Engineer: The target is the transcriptional regulator MraZ: MAGLPPLLLGTYTPKIDAKGRMALPAKFRSQLGQGLVMARGQERCVYLLPFDEFRRIASQIQRVSVGNKAAREYLRVFLSGAVDQQPDKQGRVLVPQMLRDYANLGSDVVVIGVGTRAELWNKDTWESYLAEKEEGYSDIADDVLPEVEF

The starting design is a 63-residue minibinder: ESEAEKMKRKGREIPALIFQYDETIRRIYIAHHKGKITEEQALRLFEAAYMYLETQMDEVLNQ

Modelled complex:
């Protein structure tokens, strides 16, 4: 289908160094290596968004924001925590202190690919989140998946 | 529905669609991570979730 963005999938455990830099997983560099947006994510993770994905979501909200205070507030929150990042020659990106504080990031982190974005998590928080979700996802086809032919 | 009511509704519905999309793609990831679906199945579901969000956003925005 025309227009489908490149998809990200996988689980990686890079480290954040003393300067706040993290190597992007090599598998994600084709999608994120031209530049990315970091934003506050649900469950206190950091979203890593390709520029086109960030623009897509922001533009949809902006189309309604002129006449809608709630949409303007959502857009302001979404944009105010967002920062542009460009990977260096070694594929590393700076995770700003504000986002490290938001997501409680130490040196040990988890990066996951979840389709059109990646997510950066505190390792302990991620492991707890994943364990909590195991029972709730035992019948995933009935709850989450739309009618999609396999 | 007045134009003012339409704009209030859209301002509520668009963020809700985005939130639902965020939850869906995470559930797809978890299903794949736990071995319940293959990589090919996960990629097809990510595509379906993306197209569904696009369709729903267009419907809300064009009302």
């Amino acid at each position: 289908m025309a227009g489908l963005p490149p998809l990200l999938l996988g689980t990686y455990t890079p480290k954040i160094d003393a300067k706040g830099r993290m190597a992007l997983p090599a598998k994600f560099r084709s999608q994120l290596g031209q530049g990315l947006v970091m934003a506050r994510g649900q469950e206190r993770c950091v979203y890593l968004l390709p520029f086109d994905e960030f623009r897509r979501i922001a533009s949809q909200i902006q189309r309604v924001s002129v006449g809608n205070k709630a949409a303007r507030e959502y857009l302001r929150v979404f944009l105010s925590g967002a920062v542009d990042q460009q990977p260096d020659k070694q594929g590393r990106v700076l995770v700003p202190q504000m986002l490290r504080d938001y997501a409680n990031l130490g040196s040990d982190v988890v990066v996951i690919g979840v389709g059109t974005r990646a997510e950066l998590w505190n390792k302990d928080t991620w492991e707890s989140y994943l364990a909590e979700k195991e029972e709730g996802y035992s019948d995933i086809a009935d709850d989450v998946l739309p009618e999609v032919e396999f | 529905e007045s134009e003012a009511e339409k704009m209030k509704r859209k301002g509520r519905e668009i963020p809700a669609l985005i939130f639902q999309y965020d939850e869906t793609i995470r559930r797809i990831y978890i299903a794949h991570h736990k071995g319940k679906i293959t990589e090919e199945q996960a990629l097809r579901l990510f595509e379906a979730a993306y197209m569904y969000l696009e369709t729903q956003m267009d419907e809300v925005l064009n009302q």

Where do they meet?

Analyst: The binder's two helices cover a largely hydrophobic target surface around L7, L9, I112 and V114. Nearby, binder D22 and R26 form salt bridges with target R117 and E119, while the start of helix 1 reaches target V64 and N68. All structures and binding effects here, however plausible, are computed rather than measured.

Engineer: How does I25→A/Y29→W look for binding?

Analyst: Unremarkable, with predicted binding unchanged. In helix 1, alanine gives up most of the contact with target V114. Tryptophan loses tyrosine's hydrogen bond to target T11 but reaches L130. The mutations might offset each other. The starting design remains the parent, the best design so far, from which the next candidate is made.

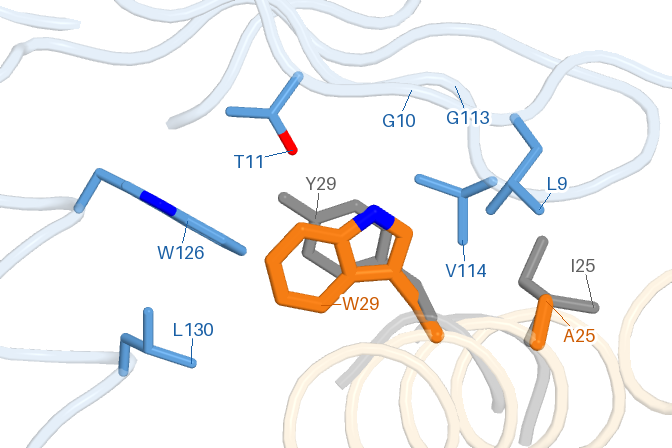
I25→A/Y29→W near target T11, V114 and L130, with old side chains gray, new ones orange and target residues blue. These views use one predicted model apiece and draw its polar contacts as dashes; the description keeps to bonds found in a majority of the models.

Engineer: Does K10→Y/I14→H push affinity up or down?

Analyst: Far down in the prediction, so both are dropped. Early in helix 1, tyrosine only grazes target V64, where lysine rested, and position 14 has no lasting contact before or after. Hydrogen bonds to target N68 and Q42 also disappear. The helix may sit less well, though neither mutation can be blamed alone.

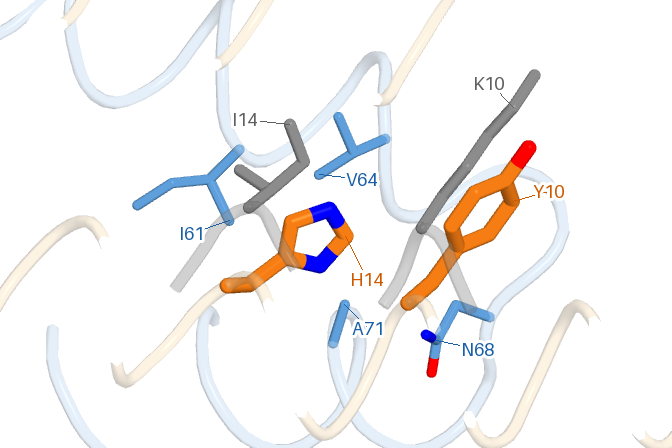
K10→Y/I14→H near target I61, V64 and N68.

Engineer: After Y29→N, how well does it bind?

Analyst: Better than before, by prediction, and this becomes the parent. Asparagine gives up the ring's contacts with target V114 and W126, keeps the hydrogen bond to T11, and adds others to the backbone of G10 and G113. A short amide can both donate and accept hydrogen bonds, which probably suits this backbone better than either aromatic ring.

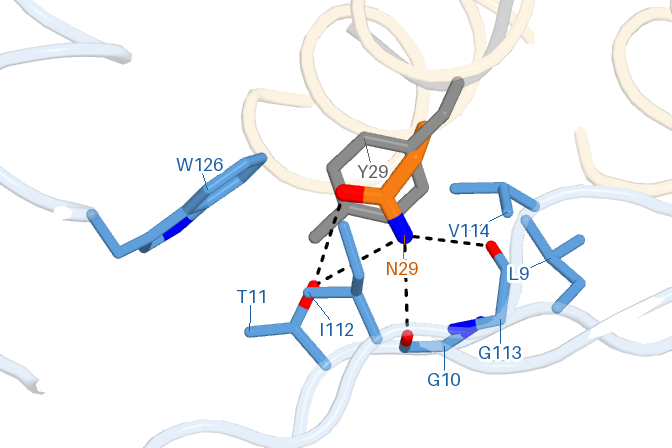
Y29→N among target G10, T11, G113 and W126.

Engineer: Describe how I25→F/I37→F binds compared with the parent.

Analyst: It is predicted to bind more weakly and is set aside. Binder F25 touches target V114 just as isoleucine does, while position 37, in the binder's loop, loses a faint contact with target Y137. The added bulk may fit poorly, but the contacts don't reveal which mutation is responsible.

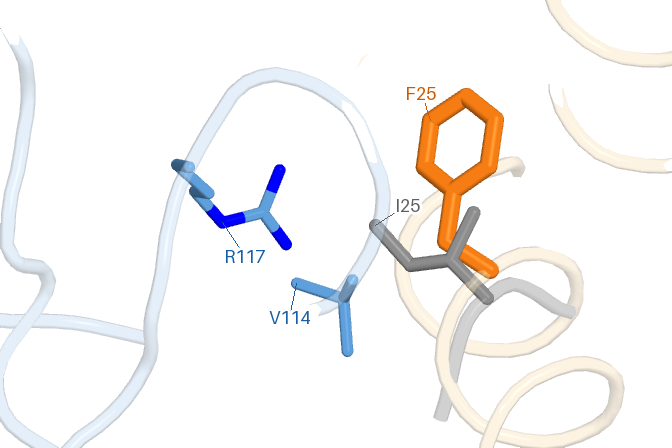
I25→F beside target V114 and R117.

Engineer: How does I25→V fare?

Analyst: About equally in the model, so the parent stays. Valine is a carbon shorter but still branched and hydrophobic, and it preserves the contact with target V114. That seems to be enough here.

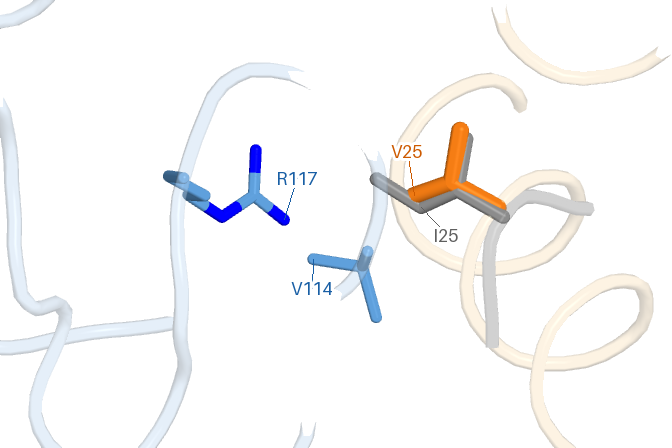
I25→V beside target V114 and R117.

Engineer: Would T24→V make a stronger or weaker binder?

Analyst: Neither; expected binding is comparable, and threonine stays. This helix 1 position already lies against target V144. Swapping its hydroxyl for a methyl adds target I140, a reasonable hydrophobic match that brings no evident benefit.

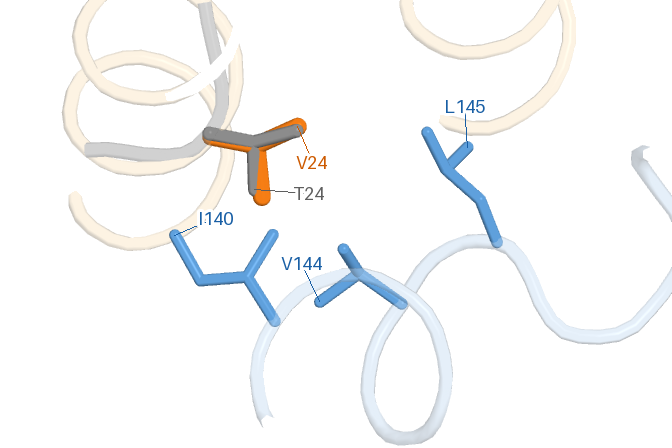
T24→V near target I140, V144 and L145.

Engineer: How does R44→K look?

Analyst: Predicted binding is unchanged, so it isn't kept. On helix 2, arginine donates a hydrogen bond to the backbone of target E149, whereas lysine finds no regular partner. That bond apparently contributes little.

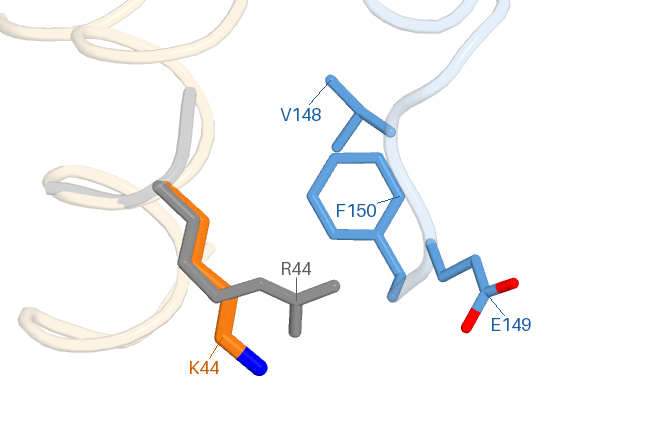
R44→K near target V148, E149 and F150.

Engineer: Which way does E54→Y move affinity?

Analyst: Neither direction, the prediction suggests. The helix 2 glutamate has a salt bridge to target R56 and a hydrogen bond to Q60. Tyrosine instead leans on both and on target M1, perhaps an even trade of polar bonds for surface contact. The parent keeps glutamate.

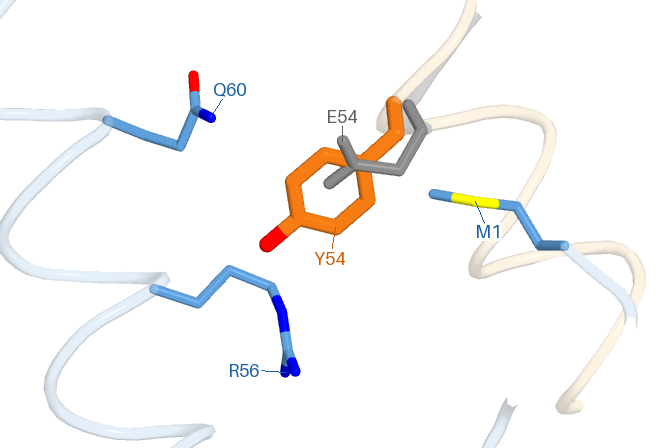
E54→Y with target M1, R56 and Q60.

Engineer: How well does it bind after M7→Y?

Analyst: About as well as before in the model, and methionine stays. Either side chain, near the start of helix 1, touches G67 in a target loop, so the ring finds nothing new to hold.

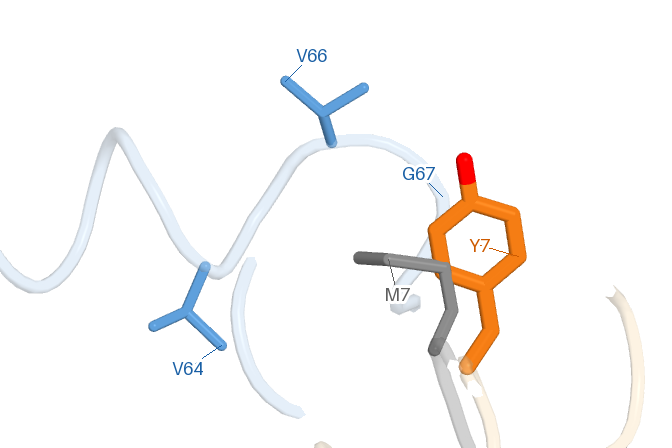
M7→Y near target V64, V66 and G67.

Engineer: How does E39→R/A42→L compare with the parent?

Analyst: It is predicted to bind far more weakly and is discarded. Both helix 2 positions originally touch target L9. Leucine still does, but arginine hardly reaches it. Binder N29 loses its hydrogen bond to target G10, and binder E23 its salt bridge to target K133. Crowding at 42 or a positive charge near target K27 could be responsible; this candidate cannot separate them.

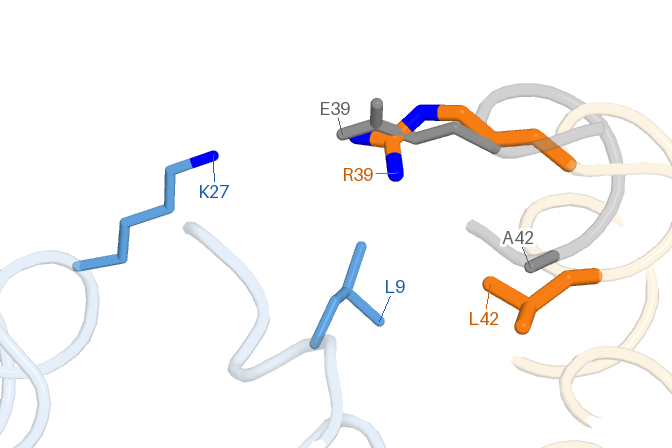
E39→R/A42→L beside target L9 and K27.

Engineer: Briefly, how does A48→F fare?

Analyst: About equally, as computed, so alanine remains. The ring turns a glancing helix 2 contact with target V148 into a steady one, but contacts with target L130 and L4 lapse elsewhere, possibly cancelling any gain.

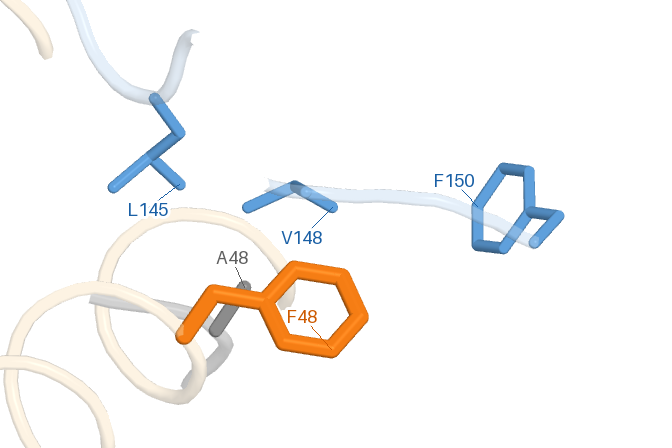
A48→F near target L145, V148 and F150.

Engineer: Would you call Y21→F stronger or weaker?

Analyst: Weaker by prediction, so tyrosine stays. In the parent, this helix 1 residue only brushes target T116 and R117, and phenylalanine brushes just R117. The missing hydroxyl does hydrogen-bond to T116 in the starting design, hinting at a polar role, but the parent's contacts don't explain the loss.

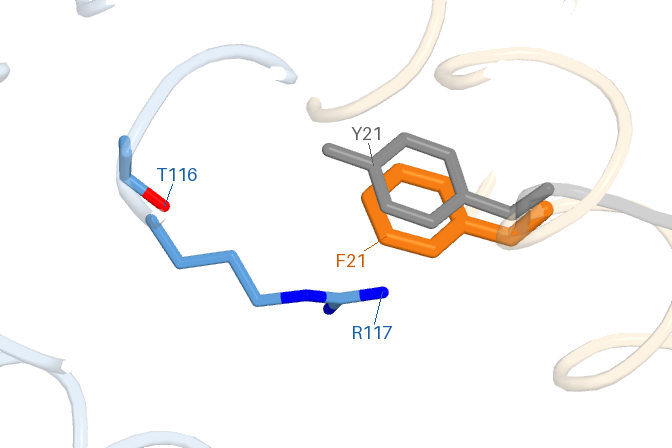
Y21→F beside target T116 and R117.

Engineer: What is the outlook for M57→Q?

Analyst: Promising: predicted binding improves, and the parent now carries Y29→N/M57→Q. Late in helix 2, glutamine keeps methionine's contact with target Q60 and adds a hydrogen bond to it. Pairing the two amides plausibly accounts for the gain, even though hydrogen bonds to target Q42 are lost elsewhere.

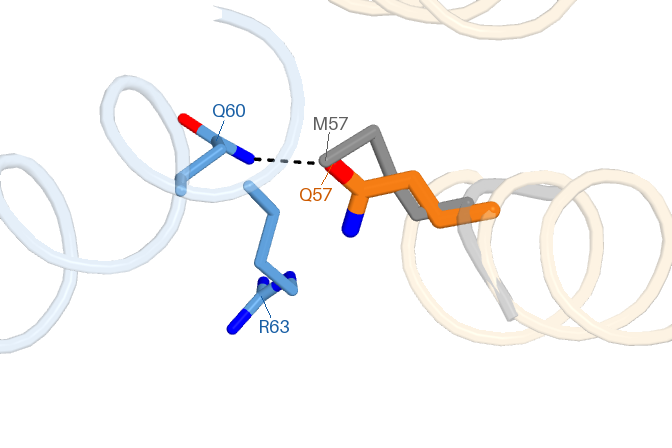
M57→Q beside target Q60 and R63.

Engineer: Does P15→L/R44→H send affinity up or down?

Analyst: Up, in the model, and both join the parent. Proline touches target V64, whereas leucine nestles against A70, A71 and Y74 on a target helix. Binder K8 also regains its backbone hydrogen bond to target N68. Position 44 makes no lasting contact before or after. Leucine is the likelier contributor, offering hydrophobic surface and removing a proline that could strain helix 1, but no candidate isolates it.

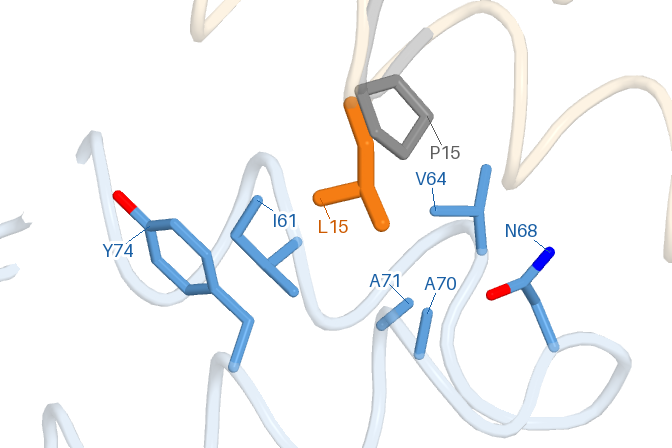
P15→L among target V64, A70, A71 and Y74.

Engineer: With I28→E, how well does it bind?

Analyst: Less well than before, by prediction, so isoleucine is retained. In helix 1 it just skims target I140, while glutamate lies against target L145, and contacts with target V144, W126 and L7 fall away. A charge among hydrophobic side chains probably sheds water without gaining a partner in return.

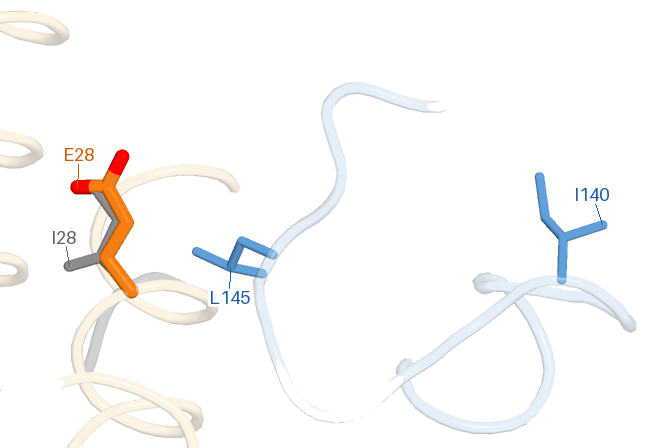
I28→E near target I140 and L145.

Engineer: How does R12→T bind relative to the parent?

Analyst: It is expected to bind much as the parent does and isn't carried forward. This helix 1 arginine scarcely meets target N68, while threonine hydrogen-bonds to it. Binder I18 loses its contact with target I61, however, which may offset that.

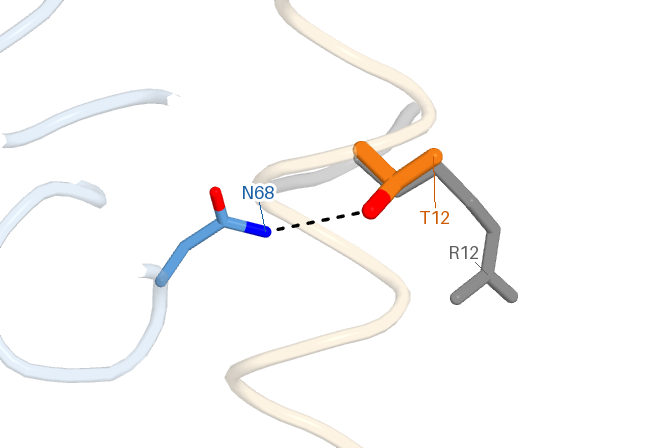
R12→T beside target N68.

Engineer: Which design comes out best overall?

Analyst: The one carrying P15→L/Y29→N/R44→H/M57→Q. It is predicted to bind far better than the starting design, and its interface is modelled with confidence.

Its sequence is: ESEAEKMKRKGREILALIFQYDETIRRINIAHHKGKITEEQALHLFEAAYMYLETQQDEVLNQ

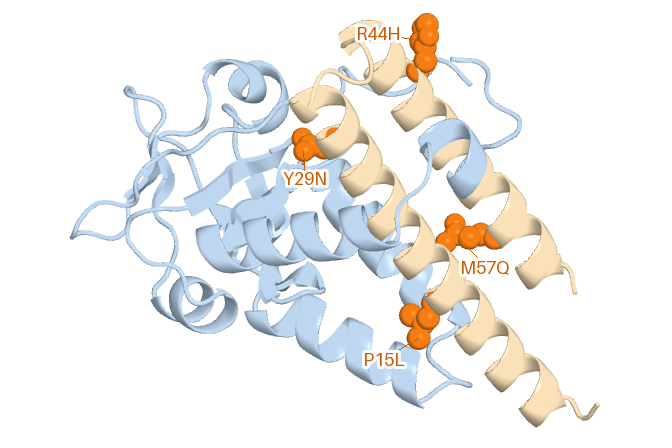
The whole final complex, with the target pale blue, the binder pale orange and the side chains of P15→L/Y29→N/R44→H/M57→Q as orange spheres.

Engineer: So what does MraZ want from a binder?

Analyst: The predictions favor a hydrophobic face with well-placed polar groups. The clearest preferences are for amides: a short one at binder position 29 for target G10, T11 and G113, and a longer one at 57 for target Q60. Leucine at 15 appears to suit target A70, A71 and Y74, though that evidence comes from a paired mutation.

Around these, binder F46 covers target L7, L9 and V114, helped by A42, L43 and a branched residue, isoleucine or valine, at 25. Binder D22, E23, R26 and E39 pair with the opposite charges of target R117, K133, E119 and K27.

The mutations at binder positions 7, 12, 24, 48 and 54, like lysine at 44, make little predicted difference, so an extra contact is no guarantee of a gain. The predictions favor keeping tyrosine at 21 and a hydrophobic residue over glutamate at 28, and avoiding I25→F/I37→F and, above all, K10→Y/I14→H and E39→R/A42→L.